# Substitutions in a minibinder against a PaaI family thioesterase

The target is a PaaI family thioesterase from Erythrobacteraceae.

Target sequence: MSTRDGTLLPCPDQPGWQEWHVPGPFNRDILGRLLVRDAGDGTARTRIDPLPHMGNVAGYVHGGIISAFADVSLFAGPGILLGKDFAAATTIELSVQFVGAGSMDQPLEAIVSVLRETGRMIFIQGRIVQGDSPVAGFSGIVRKLSA

Starting binder sequence: LERLLRSLLRAYRRLQRAKTPEERERELAQAIRAYRRFERQVRRMQRSGSASDRAALREFEEYFGMGPDEFLERFRRALEYEARRVRAEARND

Predicted complex (target, then binder):
């Protein structure tokens, strides 16, 4: 059975970044373009740019968007850091700590680390920031699936 | 088409992971060759007019959210950017 995977595509309008392309309406219409780069220090950076539908009633980024961004970052981060061509993978666990409001006026970036990779699992942690402002912390476990 | 696309994507990934100027120059050359093979096949399919070729190009567009011409242009711009970096590295040595 086919499962979700991402493809790294060039992003020439954002030098230094690549796009983590996942087909389907959730990523296309809800999250928008997800960018990823190797930060060169053992971490990956992922990024989304806020879109109007992402705001909550107070005008900040909705917590559901923060969680979805963290979830996709569990794949995009290891994708670029480990050079893996994920044929299939699924989230086993995602934990998010909402520590600050997300501004609609600037990019959300995650700083993503791989804690450990085993034959079947990848253990990931990260934090979501806007500049120096903390927005969320997160951790997760991804199970790699055989074709 | 799919085999050539995978070849192009893999070549671009190797280029992005290259660590030395020599590796980058070599991987750039490989990526350009993979791009030309993929472009040639896309152009052939666009000219053929067959139902199977049109269906394959529609499936491609559905998957990436962009038509083949836009996809090719994105890669061309990306490879031009990398070529400028390779030339700049050569001048600084």
């Amino acid at each position: 059975m086919s499962t979700r995977d991402g493809t790294l595509l060039p992003c020439p309008d954002q030098p230094g970044w690549q796009e983590w392309h996942v087909p389907g309406p959730f990523n296309r219409d809800i999250l928008g373009r997800l960018l990823v780069r190797d930060a060169g220090d053992g971490t990956a950076r992922t990024r989304i740019d806020p879109l109007p539908h992402m705001g909550n009633v107070a005008g900040y980024v909705h917590g559901g968007i923060i969680s979805a961004f963290a979830d996709v970052s569990l794949f995009a981060g290891p994708g670029i850091l480990l050079g893996k061509d994920f044929a299939a993978a699924t989230t086993i666990e995602l934990s998010v700590q909402f520590v600050g409001a997300g501004s609609m006026d600037q990019p959300l970036e995650a700083i993503v680390s791989v804690l450990r990779e085993t034959g079947r699992m990848i253990f990931i942690q990260g934090r979501i920031v806007q500049g120096d402002s903390p927005v969320a912390g997160f951790s997760g476990i991804v199970r790699k699936l055989s074709a | 088409l799919e085999r050539l696309l995978r070849s192009l994507l893999r070549a671009y990934r190797r280029l992005q992971r290259a660590k030395t100027p020599e590796e980058r120059e070599r991987e750039l050359a490989q990526a350009i060759r993979a791009y030309r093979r993929f472009e040639r096949q896309v152009r052939r399919m666009q000219r053929s007019g067959s139902a199977s070729d049109r269906a394959a190009l529609r499936e491609f567009e559905e998957y990436f959210g962009m038509g083949p011409d836009e996809f090719l242009e994105r890669f061309r711009r990306a490879l031009e950017y990398e070529a400028r970096r390779v030339r700049a590295e050569a001048r600084n040595d």

All structures and effects on binding described here are computed, and none has been tested experimentally.

## Y to L at position 12, Q to L at position 16, R to N at position 17

With these substitutions in the binder's first helix, its predicted hold on the target loosens greatly. L12 still meets the target's P10, and L16 rests against the target's Q18, but N17 loses the hydrogen bond from R17 to the target's I80 backbone. Any of the three could be responsible, and the starting design stays.

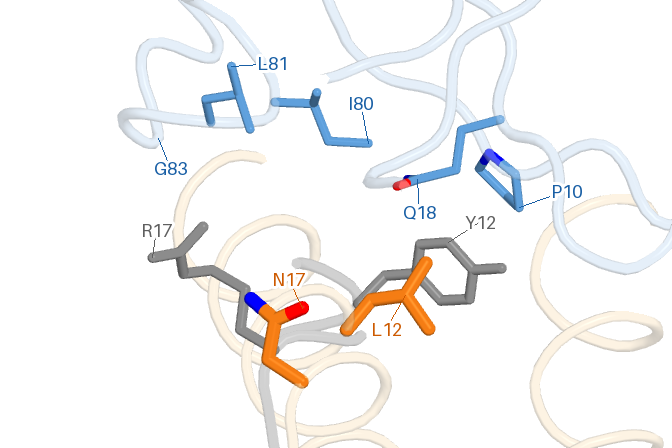
Y to L at position 12 and R to N at position 17 near the target's P10, Q18 and I80, with old side chains gray, new ones orange and target residues blue. Each close-up shows one of several predicted models, with close polar atoms joined by dashes; some don't hold up in repeat predictions, and the text doesn't count them.

## A to G at position 78

With the starting design as the baseline, this fourth-helix substitution raises predicted affinity. A78 lies against the target's P10, whereas G78 only grazes P10 and P12. Elsewhere, the binder's Y12 gains the target's L8 and L9, and its Q16 gains L8, although hydrogen bonds to the target's T7 and P10 backbone disappear. Removing the methyl group may let the helices settle differently. This becomes the best design so far.

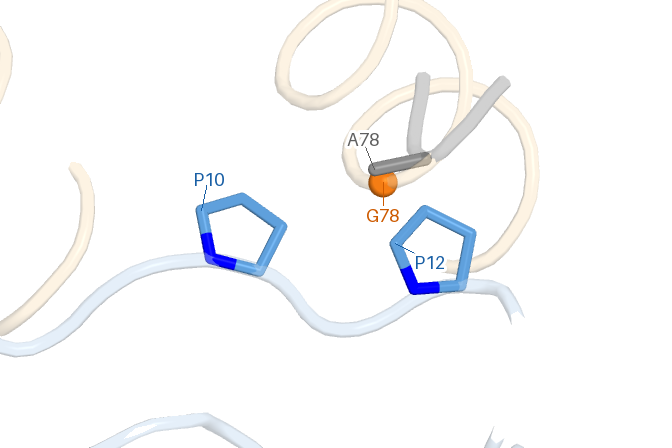
A to G at position 78, beside the target's P10 and P12.

## F to L at position 75

This variant is predicted to be strongly affinity-lowering. L75, in the fourth helix, still touches the target's P10, but the binder's Y12 loses the target's L8 and L9, and the hydrogen bonds lost with G78 return. An aromatic ring against proline may support the favorable arrangement better than leucine can. F75 stays.

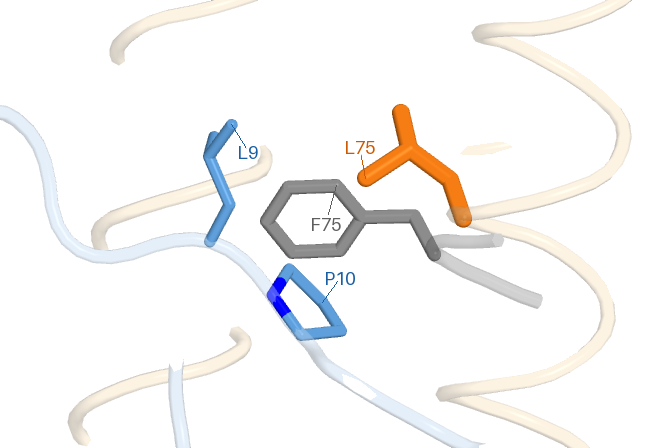
F to L at position 75, with the target's L9 and P10.

## L to K at position 9, R to Q at position 13, R to P at position 17

At a first look, this first-helix trio seems to hurt predicted binding. K9 adds a hydrogen bond to the target's T7, and Q13 adds one to its K84 backbone. P17 trades the target's L82 for L81, while the binder's Q16 loses its hydrogen bond to the target's Q18. Proline may strain the helix, but its effect is not isolated. None is kept.

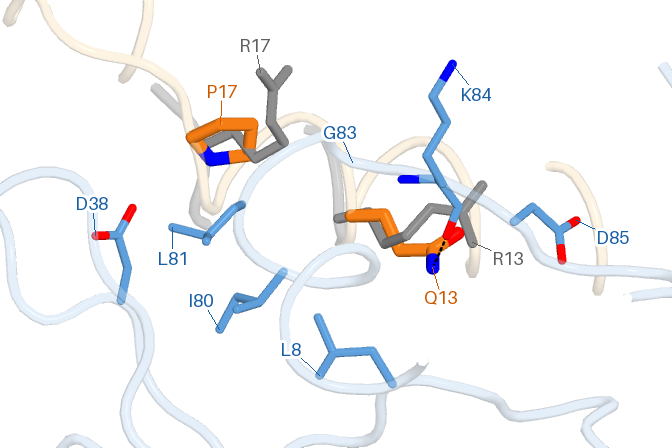
R to Q at position 13 and R to P at position 17, near the target's L8, L81, G83 and K84.

## R to K at position 10, R to K at position 77

Set against the best design so far, this variant is expected to bind about the same. K10, in the first helix, loses the salt bridge from R10 to the target's D85. K77, in the fourth, lies against the target's P12 as arginine did. The bridge appears dispensable, though both arginines stay.

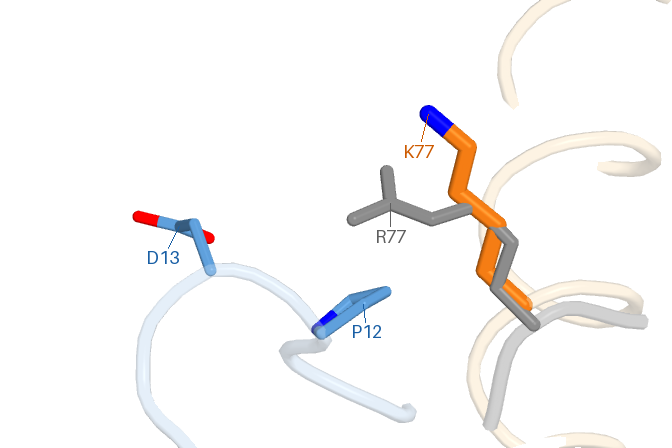
R to K at position 77, beside the target's P12 and D13.

## R to K at position 17, F to W at position 64, M to L at position 66

With these substitutions, the modeled hold on the target loosens. K17 keeps the target's L82 but loses G83. W64, in the third helix, makes a backbone hydrogen bond to the target's H21 as the binder's Y63 loses one, and it gives up F64's contact with the target's L9. Loop residue 66 loses its faint touch on that leucine too. Poorer coverage of L9 may contribute, and the variant is dropped.

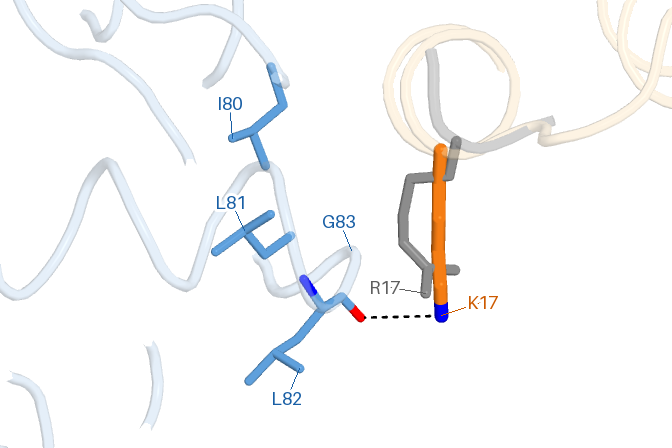
R to K at position 17, near the target's L82 and G83.

## R to A at position 17

Relative to the best design so far, alanine keeps predicted affinity near baseline. R17 lies against the target's L82 and G83, while A17 just brushes I80 and G83, and the binder's Q16 picks up I80. Arginine's length and charge thus seem unnecessary, but with no clear gain R17 stays.

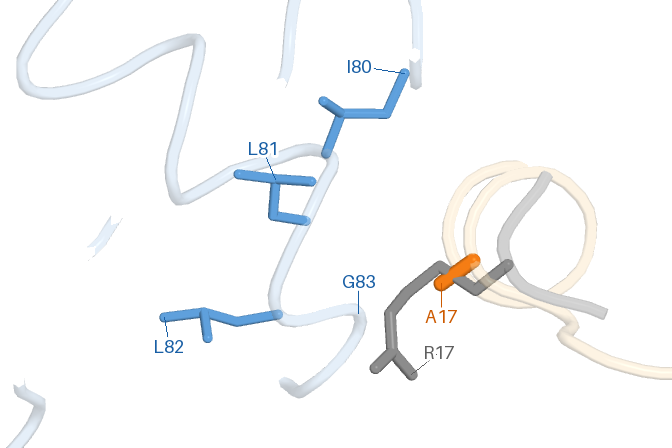
R to A at position 17, facing the target's I80, L81, L82 and G83.

## R to W at position 17, G to A at position 78

This variant is computed to be affinity-lowering. W17 touches only the target's G83, A78 returns to the target's P10, and the binder's Y81 loses the target's P15. Undoing the helpful glycine could explain the decline, so tryptophan's share is uncertain. Neither is kept.

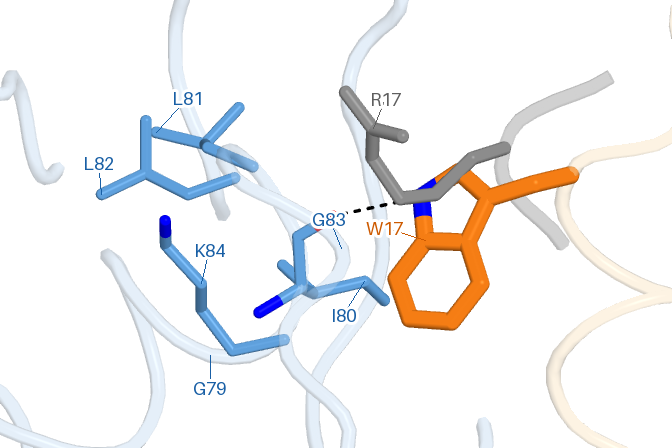
R to W at position 17, near the target's L82 and G83.

## Y to M at position 12, F to L at position 71

On a quick reading, this pair seems to hurt predicted binding badly. Y12 spans the target's L8, L9, P10 and Q18, whereas M12 reaches only P10. In the fourth helix, L71 keeps just a trace of F71's contact with the target's L9. Broad rings probably cover this surface better than aliphatic chains, and both rings stay.

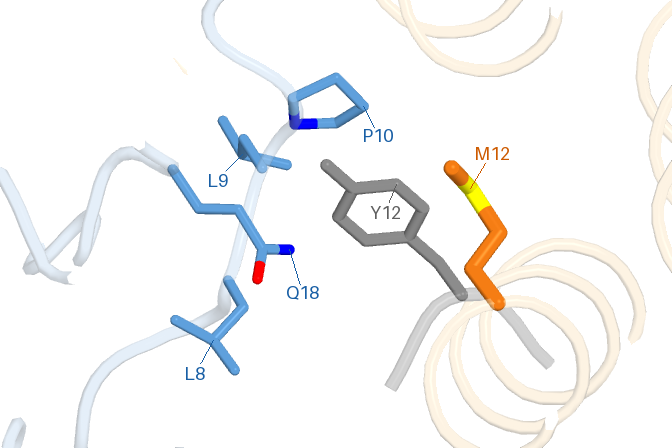
Y to M at position 12, with the target's L8, L9, P10 and Q18.

## R to M at position 17, G to D at position 65

Compared with the best design so far, this variant is predicted to bind tighter. M17 preserves the contacts with the target's L82 and G83, using an uncharged chain suited to a nonpolar patch. In the loop after the third helix, D65 forms a salt bridge with the target's R28, where glycine made no lasting contact. The bridge is a plausible source of the gain, though not isolated. Both substitutions carry forward.

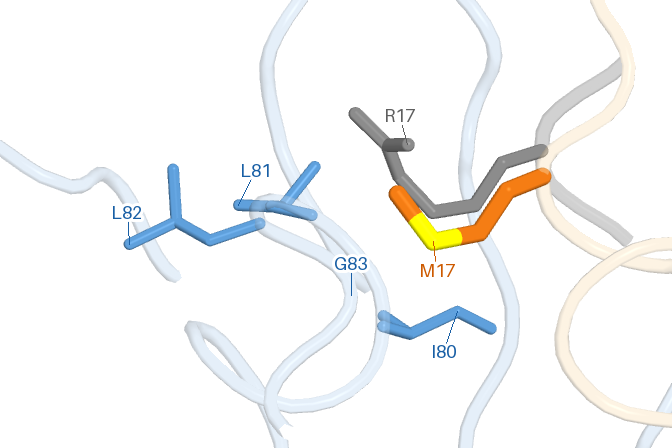
R to M at position 17, beside the target's L82 and G83.

## Y to L at position 12, M to Y at position 17, K to R at position 19

With these substitutions, the binder's predicted hold loosens sharply. L12 only skims the target's P10, giving up L8, L9 and Q18. Y17 exchanges contact with the target's L82 and G83 for hydrogen bonds to its D38 and I80 backbone, while loop residue 19 loses a faint contact with D38. Losing Y12 again accompanies a large drop, making it the leading suspect. The variant is discarded.

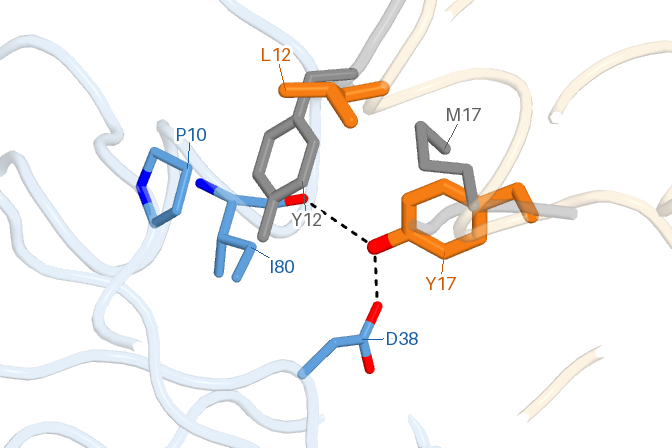
M to Y at position 17 and Y to L at position 12 near the target's P10, D38 and I80, with the old binder laid onto the new pose.

## Q to I at position 16, E to H at position 27, R to L at position 77

Against the best design so far, this combination raises predicted affinity. I16 gives up the target's L8 and a hydrogen bond to Q18, but still lies against Q18 and now reaches I80. L77 offers the target's P12 a fully nonpolar partner. Position 27, in the second helix, has no lasting target contact before or after. Better hydrophobic contact may explain the gain, and all three carry forward.

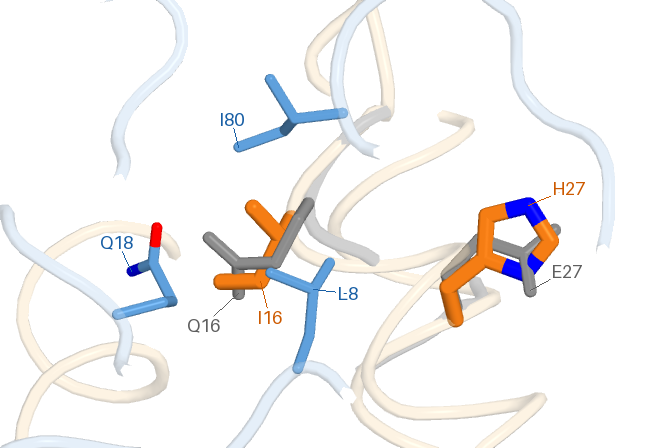
Q to I at position 16 and E to H at position 27, with the target's L8, Q18 and I80.

## L to F at position 9, Y to F at position 81

The models class this variant as affinity-lowering. F9 keeps the target's T7 and adds its M1 and L9. In the fourth helix, F81 keeps the target's P15 but loses G16. Either the larger residue at 9 fits poorly or the hydroxyl at 81 matters, so neither substitution is kept.

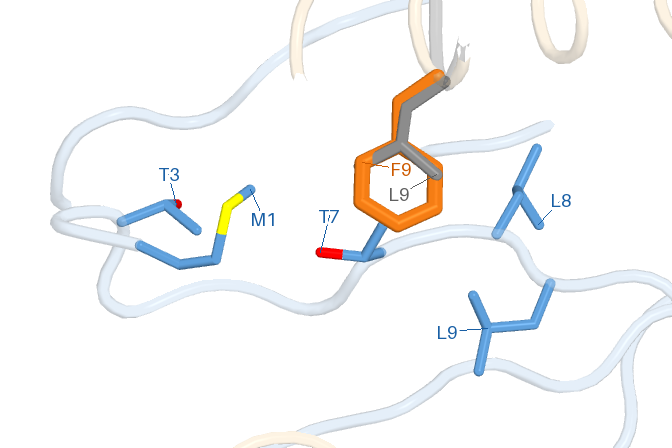
L to F at position 9, near the target's M1, T7 and L9.

## I to V at position 16

At first glance, this substitution seems neutral for predicted binding. The shorter valine keeps the target's Q18 but no longer reaches I80, suggesting that this contact alone adds little. I16 stays.

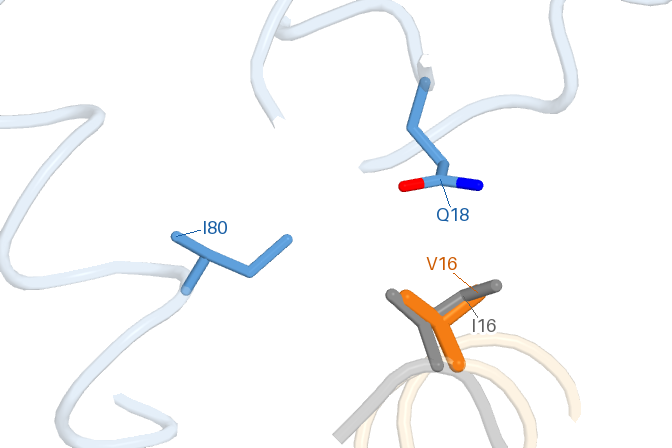
I to V at position 16, with the target's Q18 and I80.

## M to I at position 17, F to Y at position 75

This variant and the best design so far are expected to bind about equally. I17 keeps the target's I80 and G83 but loses L82. Y75 retains a ring against the target's P10 and adds its L9, which the binder's F71 loses. New hydrogen bonds from the binder's Y12 and R13 bring no net gain, and the variant is set aside.

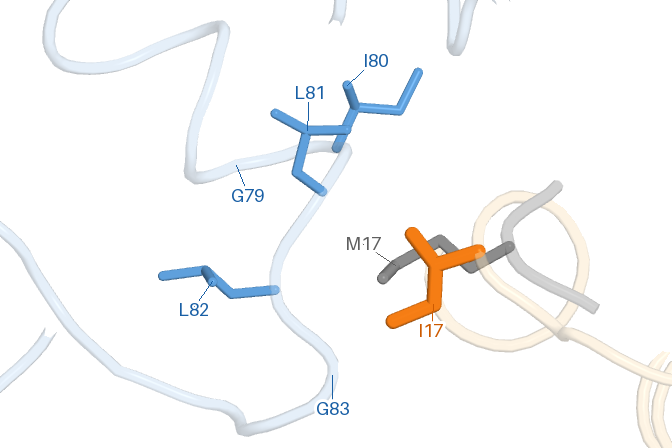
M to I at position 17, near the target's I80, L82 and G83.

## F to M at position 75, G to I at position 78

With this pair, the computed hold on the target loosens. M75 and I78 both touch the target's P10, yet the binder's I16 loses the target's I80 and its F71 loses L9. The result fits a preference for a ring at 75 and little bulk at 78, without separating them. Neither is kept.

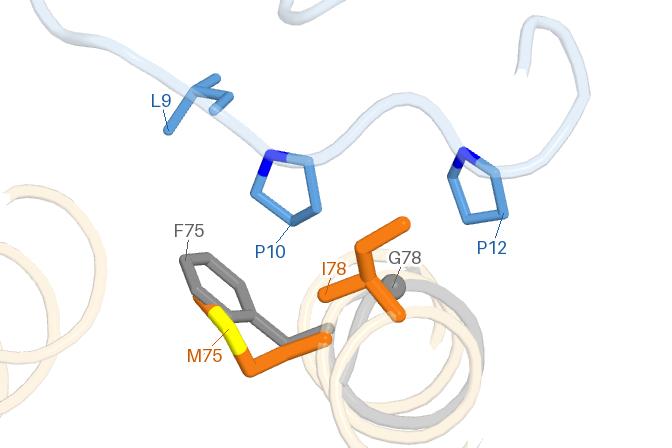
F to M at position 75 and G to I at position 78, with the target's L9, P10 and P12.

## The best design and what the target wants

The overall best carries I16, M17, H27, D65, L77 and G78. It is predicted to bind far better than the start, with a confidently modeled interface.

Final binder sequence: LERLLRSLLRAYRRLIMAKTPEERERHLAQAIRAYRRFERQVRRMQRSGSASDRAALREFEEYFDMGPDEFLERFRLGLEYEARRVRAEARND

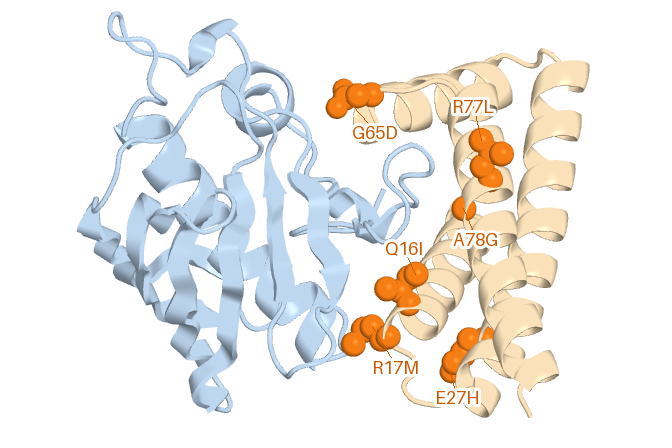
The final complex, with the target pale blue, the binder pale orange and side chains that differ from the start as orange spheres.

The predictions favor aromatic coverage of the target's L8, L9 and P10. The binder's Y12 spans all three, F64 and F71 meet L9, and position 75 needs a ring, F or perhaps Y, against P10. Glycine is preferred at 78. On either side, the binder's L9 meets the target's T7, Y63 its H21 and P23, R74 its E19, and Y81 its P15 and G16.

The favored combinations also put I or V at 16 against the target's Q18, M or I at 17 near its I80 and G83, leucine at 77 against P12, and aspartate at 65 opposite R28, although these individual benefits remain unresolved.

The models argue most strongly against swapping the rings at 12 and 75 for aliphatic chains. Bulk at 78, and proline or large aromatics at 17, appear only in variants predicted to be weaker. Extra hydrogen bonds are no reliable guide, since several weaker variants gain them.